# Fitting an antibody to a DUF5666 domain

An arginine projected from a strand in the middle of this site, with a glutamate and a phenylalanine from the antibody beside it in the starting model. It belonged to the target, a DUF5666 domain-containing protein from Acetobacteraceae. The binder was an antibody Fv, made of a heavy variable domain (VH) and a light one (VL).

Target: MNRRDNLALLPILAGLAATPAMAQRRGPHGGLLAGSAGHEVELVAETTNVRIYLIDHGRVAAPRAGDTARLAIQEGQANRTVNLAASGDAFVAALDTPIVAGARVVVSGRMPDGHTVQGRFVMP

Starting design: VH: EVQLQESGPGLVQPSQSLSITCTVSGFPLASYVIHWVRQSPGKGLEWLGVIIVMDFTNYNAAFISRLSISKDNSKSQVFFKMNSLQTNDTAIYFCVREDNSDFDLEYWGQGTLVTVSA VL: DVLMTQTPLSLPVSLGDQASISCRSSQTVSLNPGNSFLEWYLQKPGQSPKLLIYKASNRASGVPDRFSGSGSGTDFTLKISRVEAADLGVYYCFQSQHNPYTFGGGTKLEIK

The predicted pose of the binder on its target:
Amino acid sequence: MNRRDNLALLPILAGLAATPAMAQRRGPHGGLLAGSAGHEVELVAETTNVRIYLIDHGRVAAPRAGDTARLAIQEGQANRTVNLAASGDAFVAALDTPIVAGARVVVSGRMPDGHTVQGRFVMP
Amino acid sequence: EVQLQESGPGLVQPSQSLSITCTVSGFPLASYVIHWVRQSPGKGLEWLGVIIVMDFTNYNAAFISRLSISKDNSKSQVFFKMNSLQTNDTAIYFCVREDNSDFDLEYWGQGTLVTVSA
Amino acid sequence: DVLMTQTPLSLPVSLGDQASISCRSSQTVSLNPGNSFLEWYLQKPGQSPKLLIYKASNRASGVPDRFSGSGSGTDFTLKISRVEAADLGVYYCFQSQHNPYTFGGGTKLEIK
Repeated sequence: MNRRDNLALLPILAGLAATPAMAQRRGPHGGLLAGSAGHEVELVAETTNVRIYLIDHGRVAAPRAGDTARLAIQEGQANRTVNLAASGDAFVAALDTPIVAGARVVVSGRMPDGHTVQGRFVMP
Repeated sequence: EVQLQESGPGLVQPSQSLSITCTVSGFPLASYVIHWVRQSPGKGLEWLGVIIVMDFTNYNAAFISRLSISKDNSKSQVFFKMNSLQTNDTAIYFCVREDNSDFDLEYWGQGTLVTVSA
Repeated sequence: DVLMTQTPLSLPVSLGDQASISCRSSQTVSLNPGNSFLEWYLQKPGQSPKLLIYKASNRASGVPDRFSGSGSGTDFTLKISRVEAADLGVYYCFQSQHNPYTFGGGTKLEIK
């Protein structure tokens, strides 16, 4: 009668249904966070501009003056690349058009210590 | 030593497809971005497209309907395919490695001549 | 597409001369005055292009200091302070700010 005591099947089913929580990590500025251990990037995309923060062992690292970063954006058949320039504690650029939801984005940049850093994102 | 080498068919008839293989050495292909550029007497140097880290591609819009770039990181090979060739597609085709830091076109293959002729 | 216009198309020089090559783009290729996505390449006869200058003014590794790049926005210049035989060939400017990336038509540096 008491099949509720065997609800292990329900937690398993609920756990499998919860796998969509593969949502990308968030950084200290509320953007998307990606990268390898110790060298990460945070992407903050707004309607008319975009910023990239370098994260070095969990801390924001200001880019070197004169360094650039790049977004490669794939929106179905519409592909584009956006160059960003160091400004303060981030790389920044204007966007001619907003990055649409579902776009696949690759960020490439250089840490202030010279290491390259890359991150892959799917825009929410 | 960084090297890129293109291997293509040489001669192609109009309306046929072009396939070129770029074989790379001296670096791990999975960690680098590879561009394709061609050079013709009529149009000079033209950027065709790129395959980026994690296999995303970005193409020159003029070629997007007939161009496909792919790679096999384990073989250190990048594959270029262009459909529906015409005589004005006659050119030297280059594969080019991008610098990871400043994104310039730092290392060029020697190029392969493709002639499109009936 | 961003049109890259180089002048002159041909630049005859004597060895030891100074040389100056202009590149003008139909749109700005700079994010701001200090960040231009403009490169210079040299193609010697029978060879692939070789990077000389990136971000308008930075010399690539191994490029002699007699090469200098300058400019911003839409107007860029490559200068060679003392031409050597090894410098002969075709110079191309290239922009990577706007898709599609585009090359200039080339400037042939040749002996008078």

Every structure and every effect on binding described here came from a prediction model, and none was measured in a laboratory. Residues are numbered sequentially along each chain, without a standard antibody scheme. Binder residues carry VH or VL, and residues without a prefix belong to the target. Each step made a substitution in the baseline, the best design up to that point, and was compared with it.

## 1. VL N35E

With VL N35E applied, binding was predicted to persist essentially unchanged. The CDR-L1 asparagine had rested against A85, whereas the longer, negatively charged glutamate lay against G66 and T68, and the binder settled in a different position. The new charge found no salt bridge, so one set of contacts seems simply to have replaced another. The starting design remained the baseline.

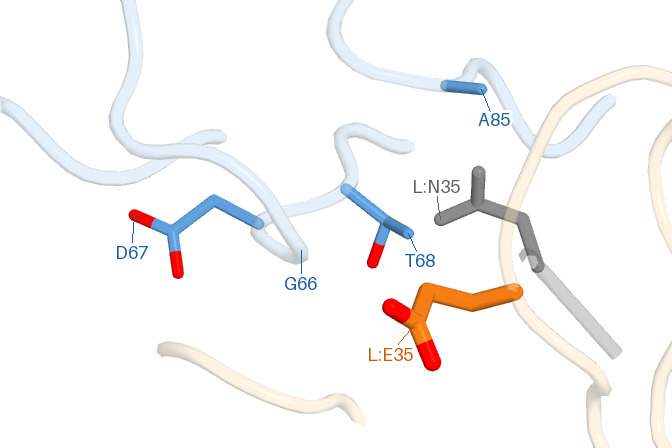
VL N35E near G66, D67, T68 and A85, with the old side chain in gray, the new one in orange and target residues in blue. The close-ups each come from a single predicted structure, whose polar contacts are dashed; the text goes by what most predictions agree on, which may be fewer bonds.

## 2. VH S101N

The modelled interface after VH S101N was plausibly about as stable as before. Serine and asparagine both leaned on R110 from this CDR-H3 position. Both are small, neutral and polar, and the added amide gained no new partner. The serine was retained.

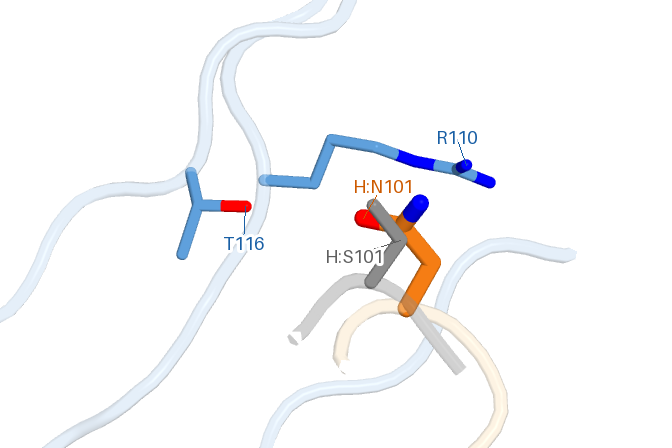
VH S101N beside R110 and T116.

## 3. VH F103Y

The model suggested that VH F103Y left affinity about where it was. The CDR-H3 phenylalanine had lain against A69, R70 and S108. Tyrosine kept a ring against A69 and R70, touched T68, and formed hydrogen bonds to the backbone of T68, R70 and S108. VH S101 also gained a hydrogen bond to R110.

Why did these bonds bring no advantage? A polar group must give up its bonds to water on entering an interface, and that cost may have cancelled the gain. The substitution was not kept.

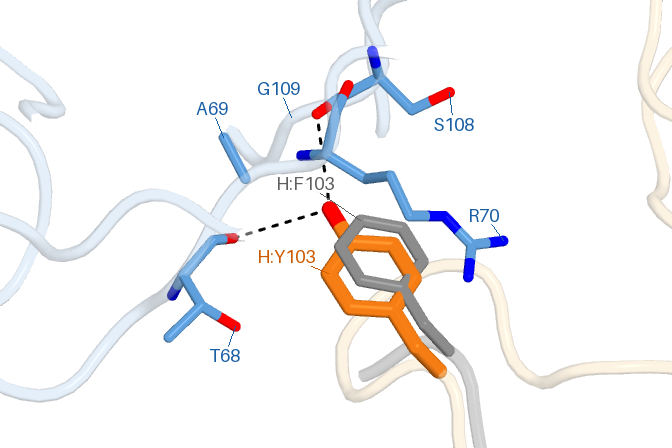
VH F103Y among T68, A69, R70, S108 and G109.

## 4. VL L31D

The predicted effect of VL L31D on binding was strongly negative. The CDR-L1 leucine had covered N83, L84 and A85, an uncharged stretch of strand. With aspartate, the model could not place the binder reliably, so there were no new contacts to interpret. A short, charged side chain was probably a poor replacement for a nonpolar one on this surface. The leucine stayed.

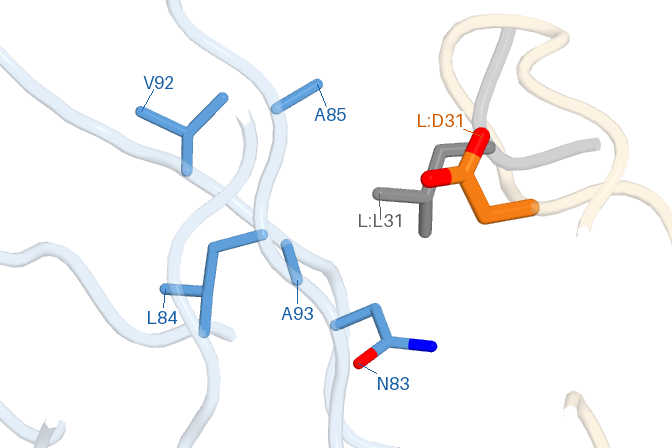
VL L31D with N83, L84, A85, V92 and A93.

## 5. VL F37M

When VL F37M was applied, binding was predicted to strengthen greatly. The CDR-L1 phenylalanine had touched T68 and N83, while methionine touched only N83. Nearby, VH F103 gained contact with T68, and VL N35 left A85 to form a hydrogen bond with the backbone of G66.

Methionine is nonpolar but slimmer and more flexible than an aromatic ring, so it may have let its neighbours settle more comfortably. The contacts alone did not account for so large a gain. This design became the baseline.

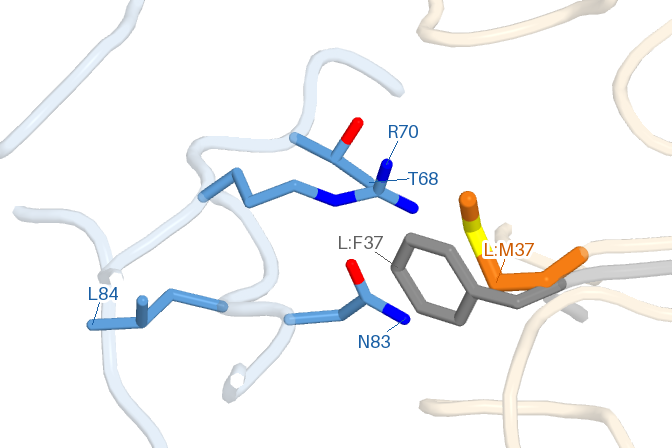
VL F37M near T68, R70, N83 and L84.

## 6. VL L31F

After VL L31F, the modelled interface was plausibly less stable. Phenylalanine preserved the leucine's contacts with N83, L84 and A85 and also reached T68. However, the hydrogen bond from VL N35 to G66 disappeared, as did the one from the backbone of VL S96 to N83. The ring was suitably nonpolar, but its bulk may have pushed neighbouring groups out of register. The baseline was unchanged.

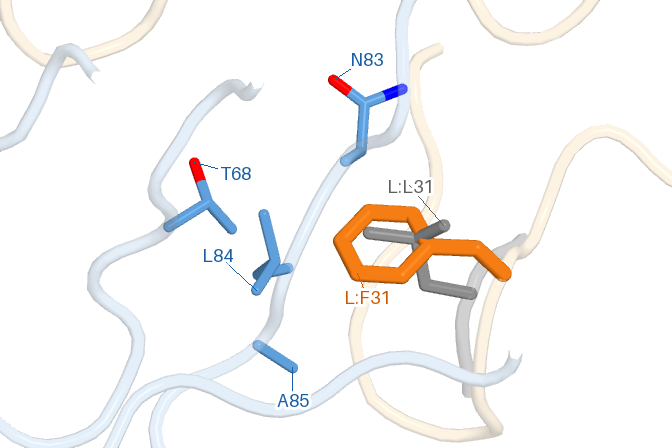
VL L31F with T68, N83, L84 and A85, the old binder overlaid on the new pose.

## 7. VH F103L

The model suggested that VH F103L left affinity far lower than before. In the baseline, the ring lay against T68, A69, R70 and S108, and leucine held on to only T68 and R70. VL N35 lost its bond to G66, and VL K55 no longer rested against T68. New contacts did not compensate: VH V53 touched Q118, while VH N100 and VH S101 formed hydrogen bonds to T116 and D67, respectively.

Since tyrosine had been tolerated in step 3, this position probably needed a broad, flat ring, which can lie along an arginine and span adjacent strands. The phenylalanine stayed.

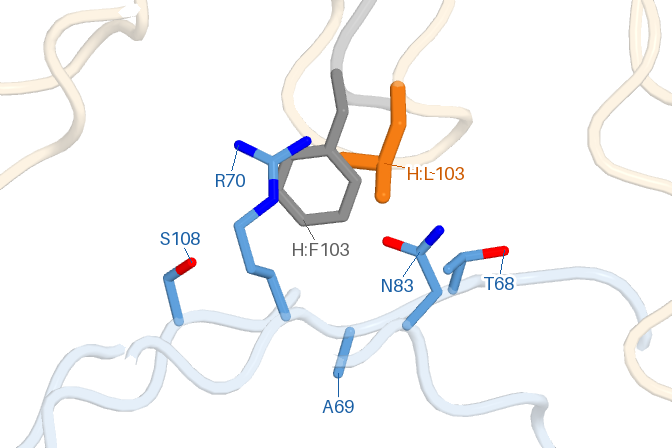
VH F103L among T68, A69, R70, N83 and S108.

## 8. VH E98D

The computed effect of VH E98D on binding was negative. Both acids formed a salt bridge with R70 from CDR-H3, but with aspartate the bond between VL N35 and G66 was lost. Aspartate is shorter by a methylene group, so keeping the bridge may have strained the fit elsewhere. The glutamate was retained.

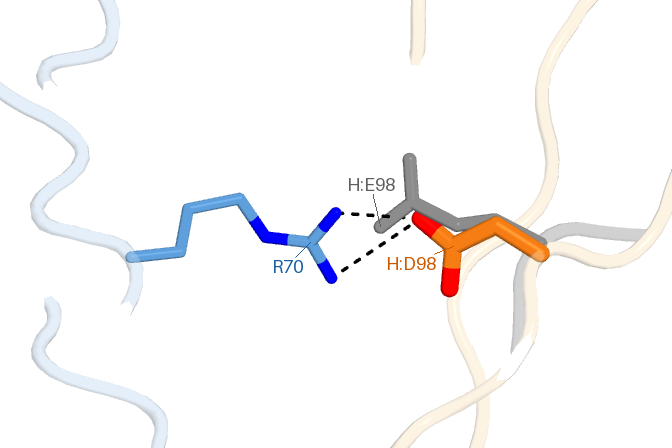
VH E98D opposite R70.

## 9. VL S96A

With VL S96A in place, binding was expected to stay about the same. This CDR-L3 residue formed a hydrogen bond to N83 through its own backbone, and alanine did so just as serine had. The hydroxyl therefore appeared dispensable, but removing it offered no gain, and the baseline stood.

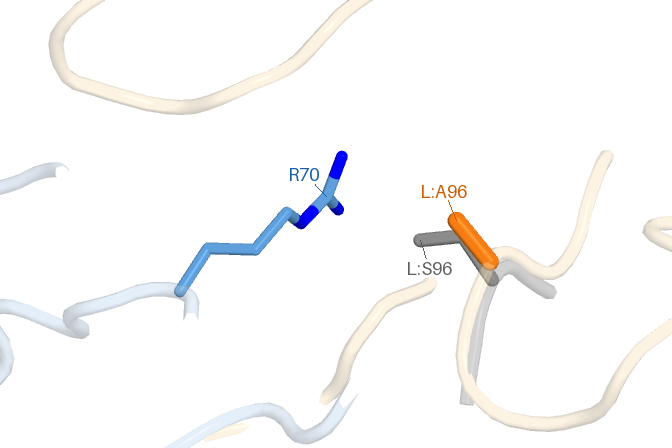
VL S96A, drawn with R70.

## 10. VL L31E

The predicted interface after VL L31E was plausibly much less stable. Glutamate abandoned the leucine's place on N83, L84 and A85 and touched A93 instead. VL N35 exchanged its bond to G66 for one to T68 and returned to A85, while VL K55 stopped resting against T68.

Both acids had now fared very badly here, and phenylalanine less badly. Together they suggested a need for a nonpolar side chain of moderate size, and leucine was kept.

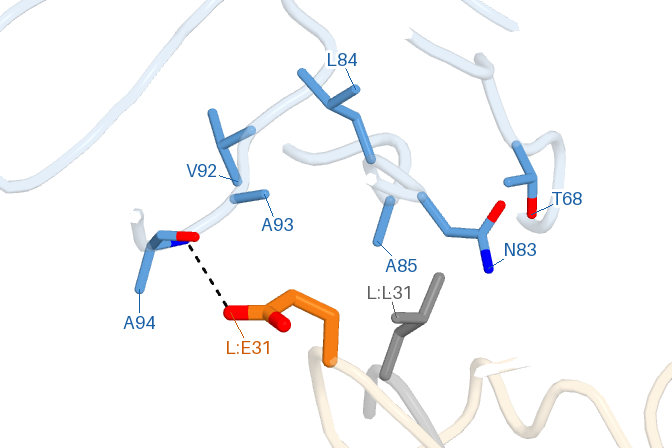
VL L31E with T68, N83, L84, A85 and A93.

## 11. VH M54E

The model suggested that VH M54E left affinity higher than before. The CDR-H2 methionine had touched V106 and R120. Glutamate gave up V106 but stayed against R120 and formed a salt bridge with it, and VH V53 also came to rest on that arginine. Unlike the acids at VL 31, this one had a positive partner within reach, which probably explained the benefit. It joined VL F37M in the new baseline.

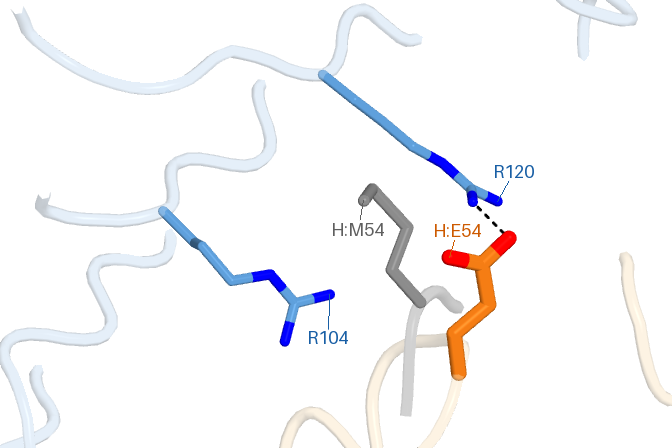
VH M54E near R104 and R120, the old binder overlaid on the new pose.

## 12. VH N58L

The predicted effect of VH N58L on binding was positive. The CDR-H2 asparagine had touched N79 and formed a hydrogen bond to T81. Leucine kept the N79 contact, and VL Y101 took over the bonding to T81. The target's threonine thus still had a partner, while the binder presented a side chain that was presumably easier to bury. The substitution was carried into the baseline.

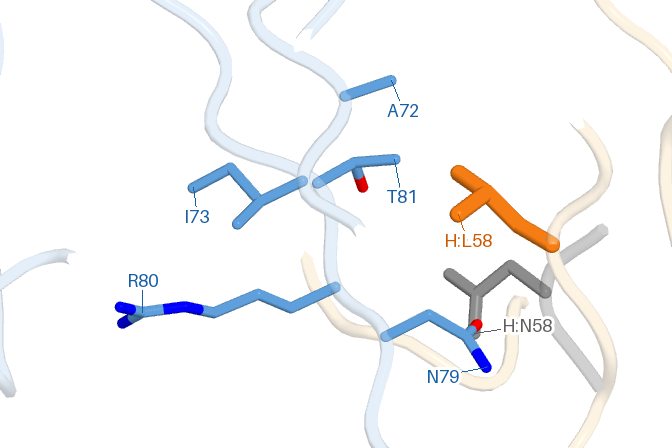
VH N58L near A72, I73, N79, R80 and T81.

## 13. VL Y54R

When VL Y54R was applied, binding was predicted to remain much as it was. This framework tyrosine had only grazed R3, and arginine made no lasting contact with the target. The binder moved, and VH V53 gained contact with V106. The position was probably too peripheral for the new charge to matter, and the tyrosine stayed.

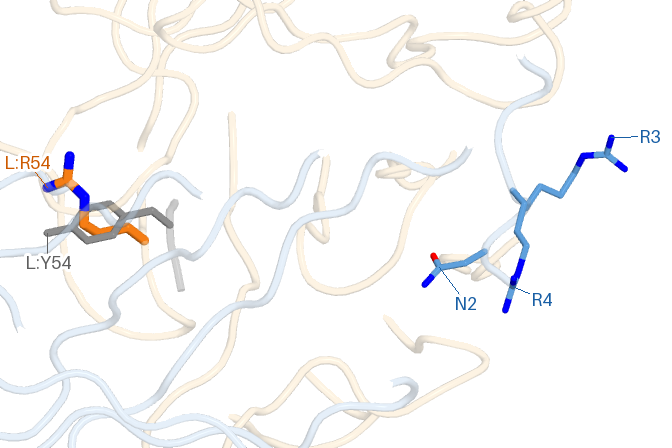
VL Y54R near N2, R3 and R4.

## 14. VH F56L

The modelled interface after VH F56L was plausibly as stable as before. The CDR-H2 ring had spread across A72, I73, Q74, R104, V105 and V106. Leucine touched only A72, Q74 and V106, while VH V53 gained contact with V106. In contrast to VH 103, covering the middle of this patch with a smaller nonpolar group seemed sufficient. The substitution was not adopted.

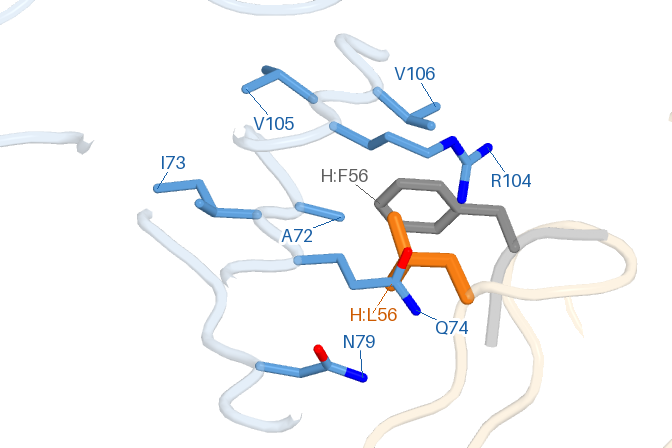
VH F56L among A72, I73, Q74, R104, V105 and V106.

## 15. VH D55T

The model suggested that VH D55T left affinity roughly where it was. The CDR-H2 aspartate had formed a hydrogen bond to R104 through its own backbone, whereas threonine merely brushed Q74. The binder repositioned, and VH F56 gained contact with T81. That adjustment may have offset the lost bond, although the contacts did not settle the question. The aspartate was retained.

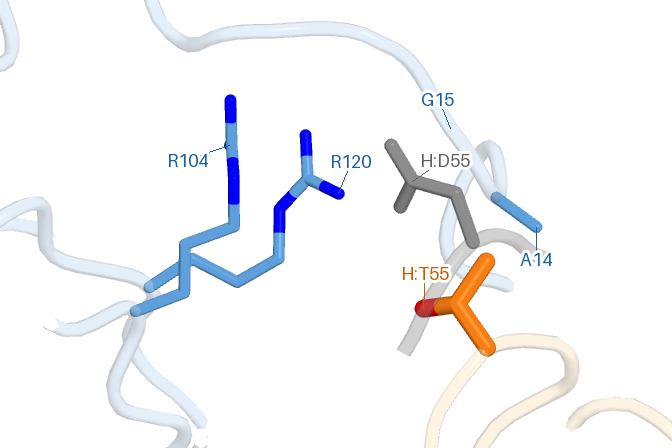
VH D55T with A14, G15, R104 and R120.

## The resulting design

The best design was the baseline set in step 12, which carried VL F37M, VH M54E and VH N58L. It was predicted to bind far better than the starting design, and its interface was modelled with confidence.

Final design: VH: EVQLQESGPGLVQPSQSLSITCTVSGFPLASYVIHWVRQSPGKGLEWLGVIIVEDFTLYNAAFISRLSISKDNSKSQVFFKMNSLQTNDTAIYFCVREDNSDFDLEYWGQGTLVTVSA VL: DVLMTQTPLSLPVSLGDQASISCRSSQTVSLNPGNSMLEWYLQKPGQSPKLLIYKASNRASGVPDRFSGSGSGTDFTLKISRVEAADLGVYYCFQSQHNPYTFGGGTKLEIK

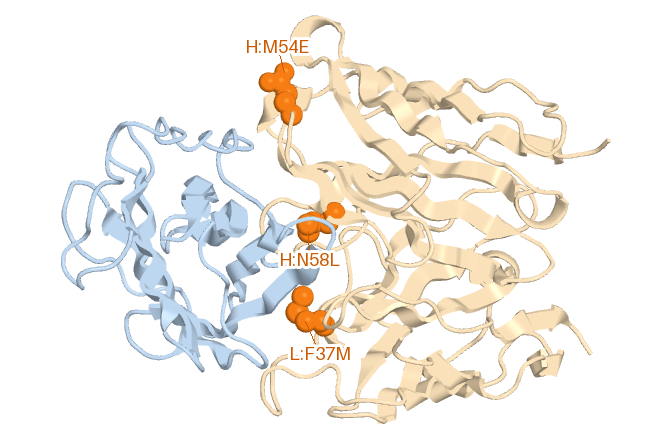
The whole final complex, with the target in pale blue, the binder in pale orange and side chains that differ from the start as orange spheres.

## What this target wanted from a binder

Around R70, the predictions favored an aromatic ring at VH 103 and the reach of glutamate at VH 98. Along N83 to A85, they favored leucine at VL 31, with flexible methionine at VL 37 beside N83 and T68. The backbone of VL 96 and the side chain of VL Q97 supplied hydrogen bonds to N83.

In CDR-H2, the predictions favored leucine at VH 58 against N79 and accepted either phenylalanine or leucine at VH 56 over A72 and V106. They also favored glutamate at VH 54 near R120, although the salt bridge seen in step 11 was not among the final model's contacts, so that explanation remained tentative.

The changes to avoid, according to the model, were an acid or a bulky ring at VL 31, loss of the ring at VH 103, and a shorter acid at VH 98. The substitutions tried at VL 35, VL 54, VL 96, VH 55 and VH 101 made little predicted difference. Overall, the predictions favored side chains that fitted their patch in size and charge, and extra contacts alone did not reliably bring a gain.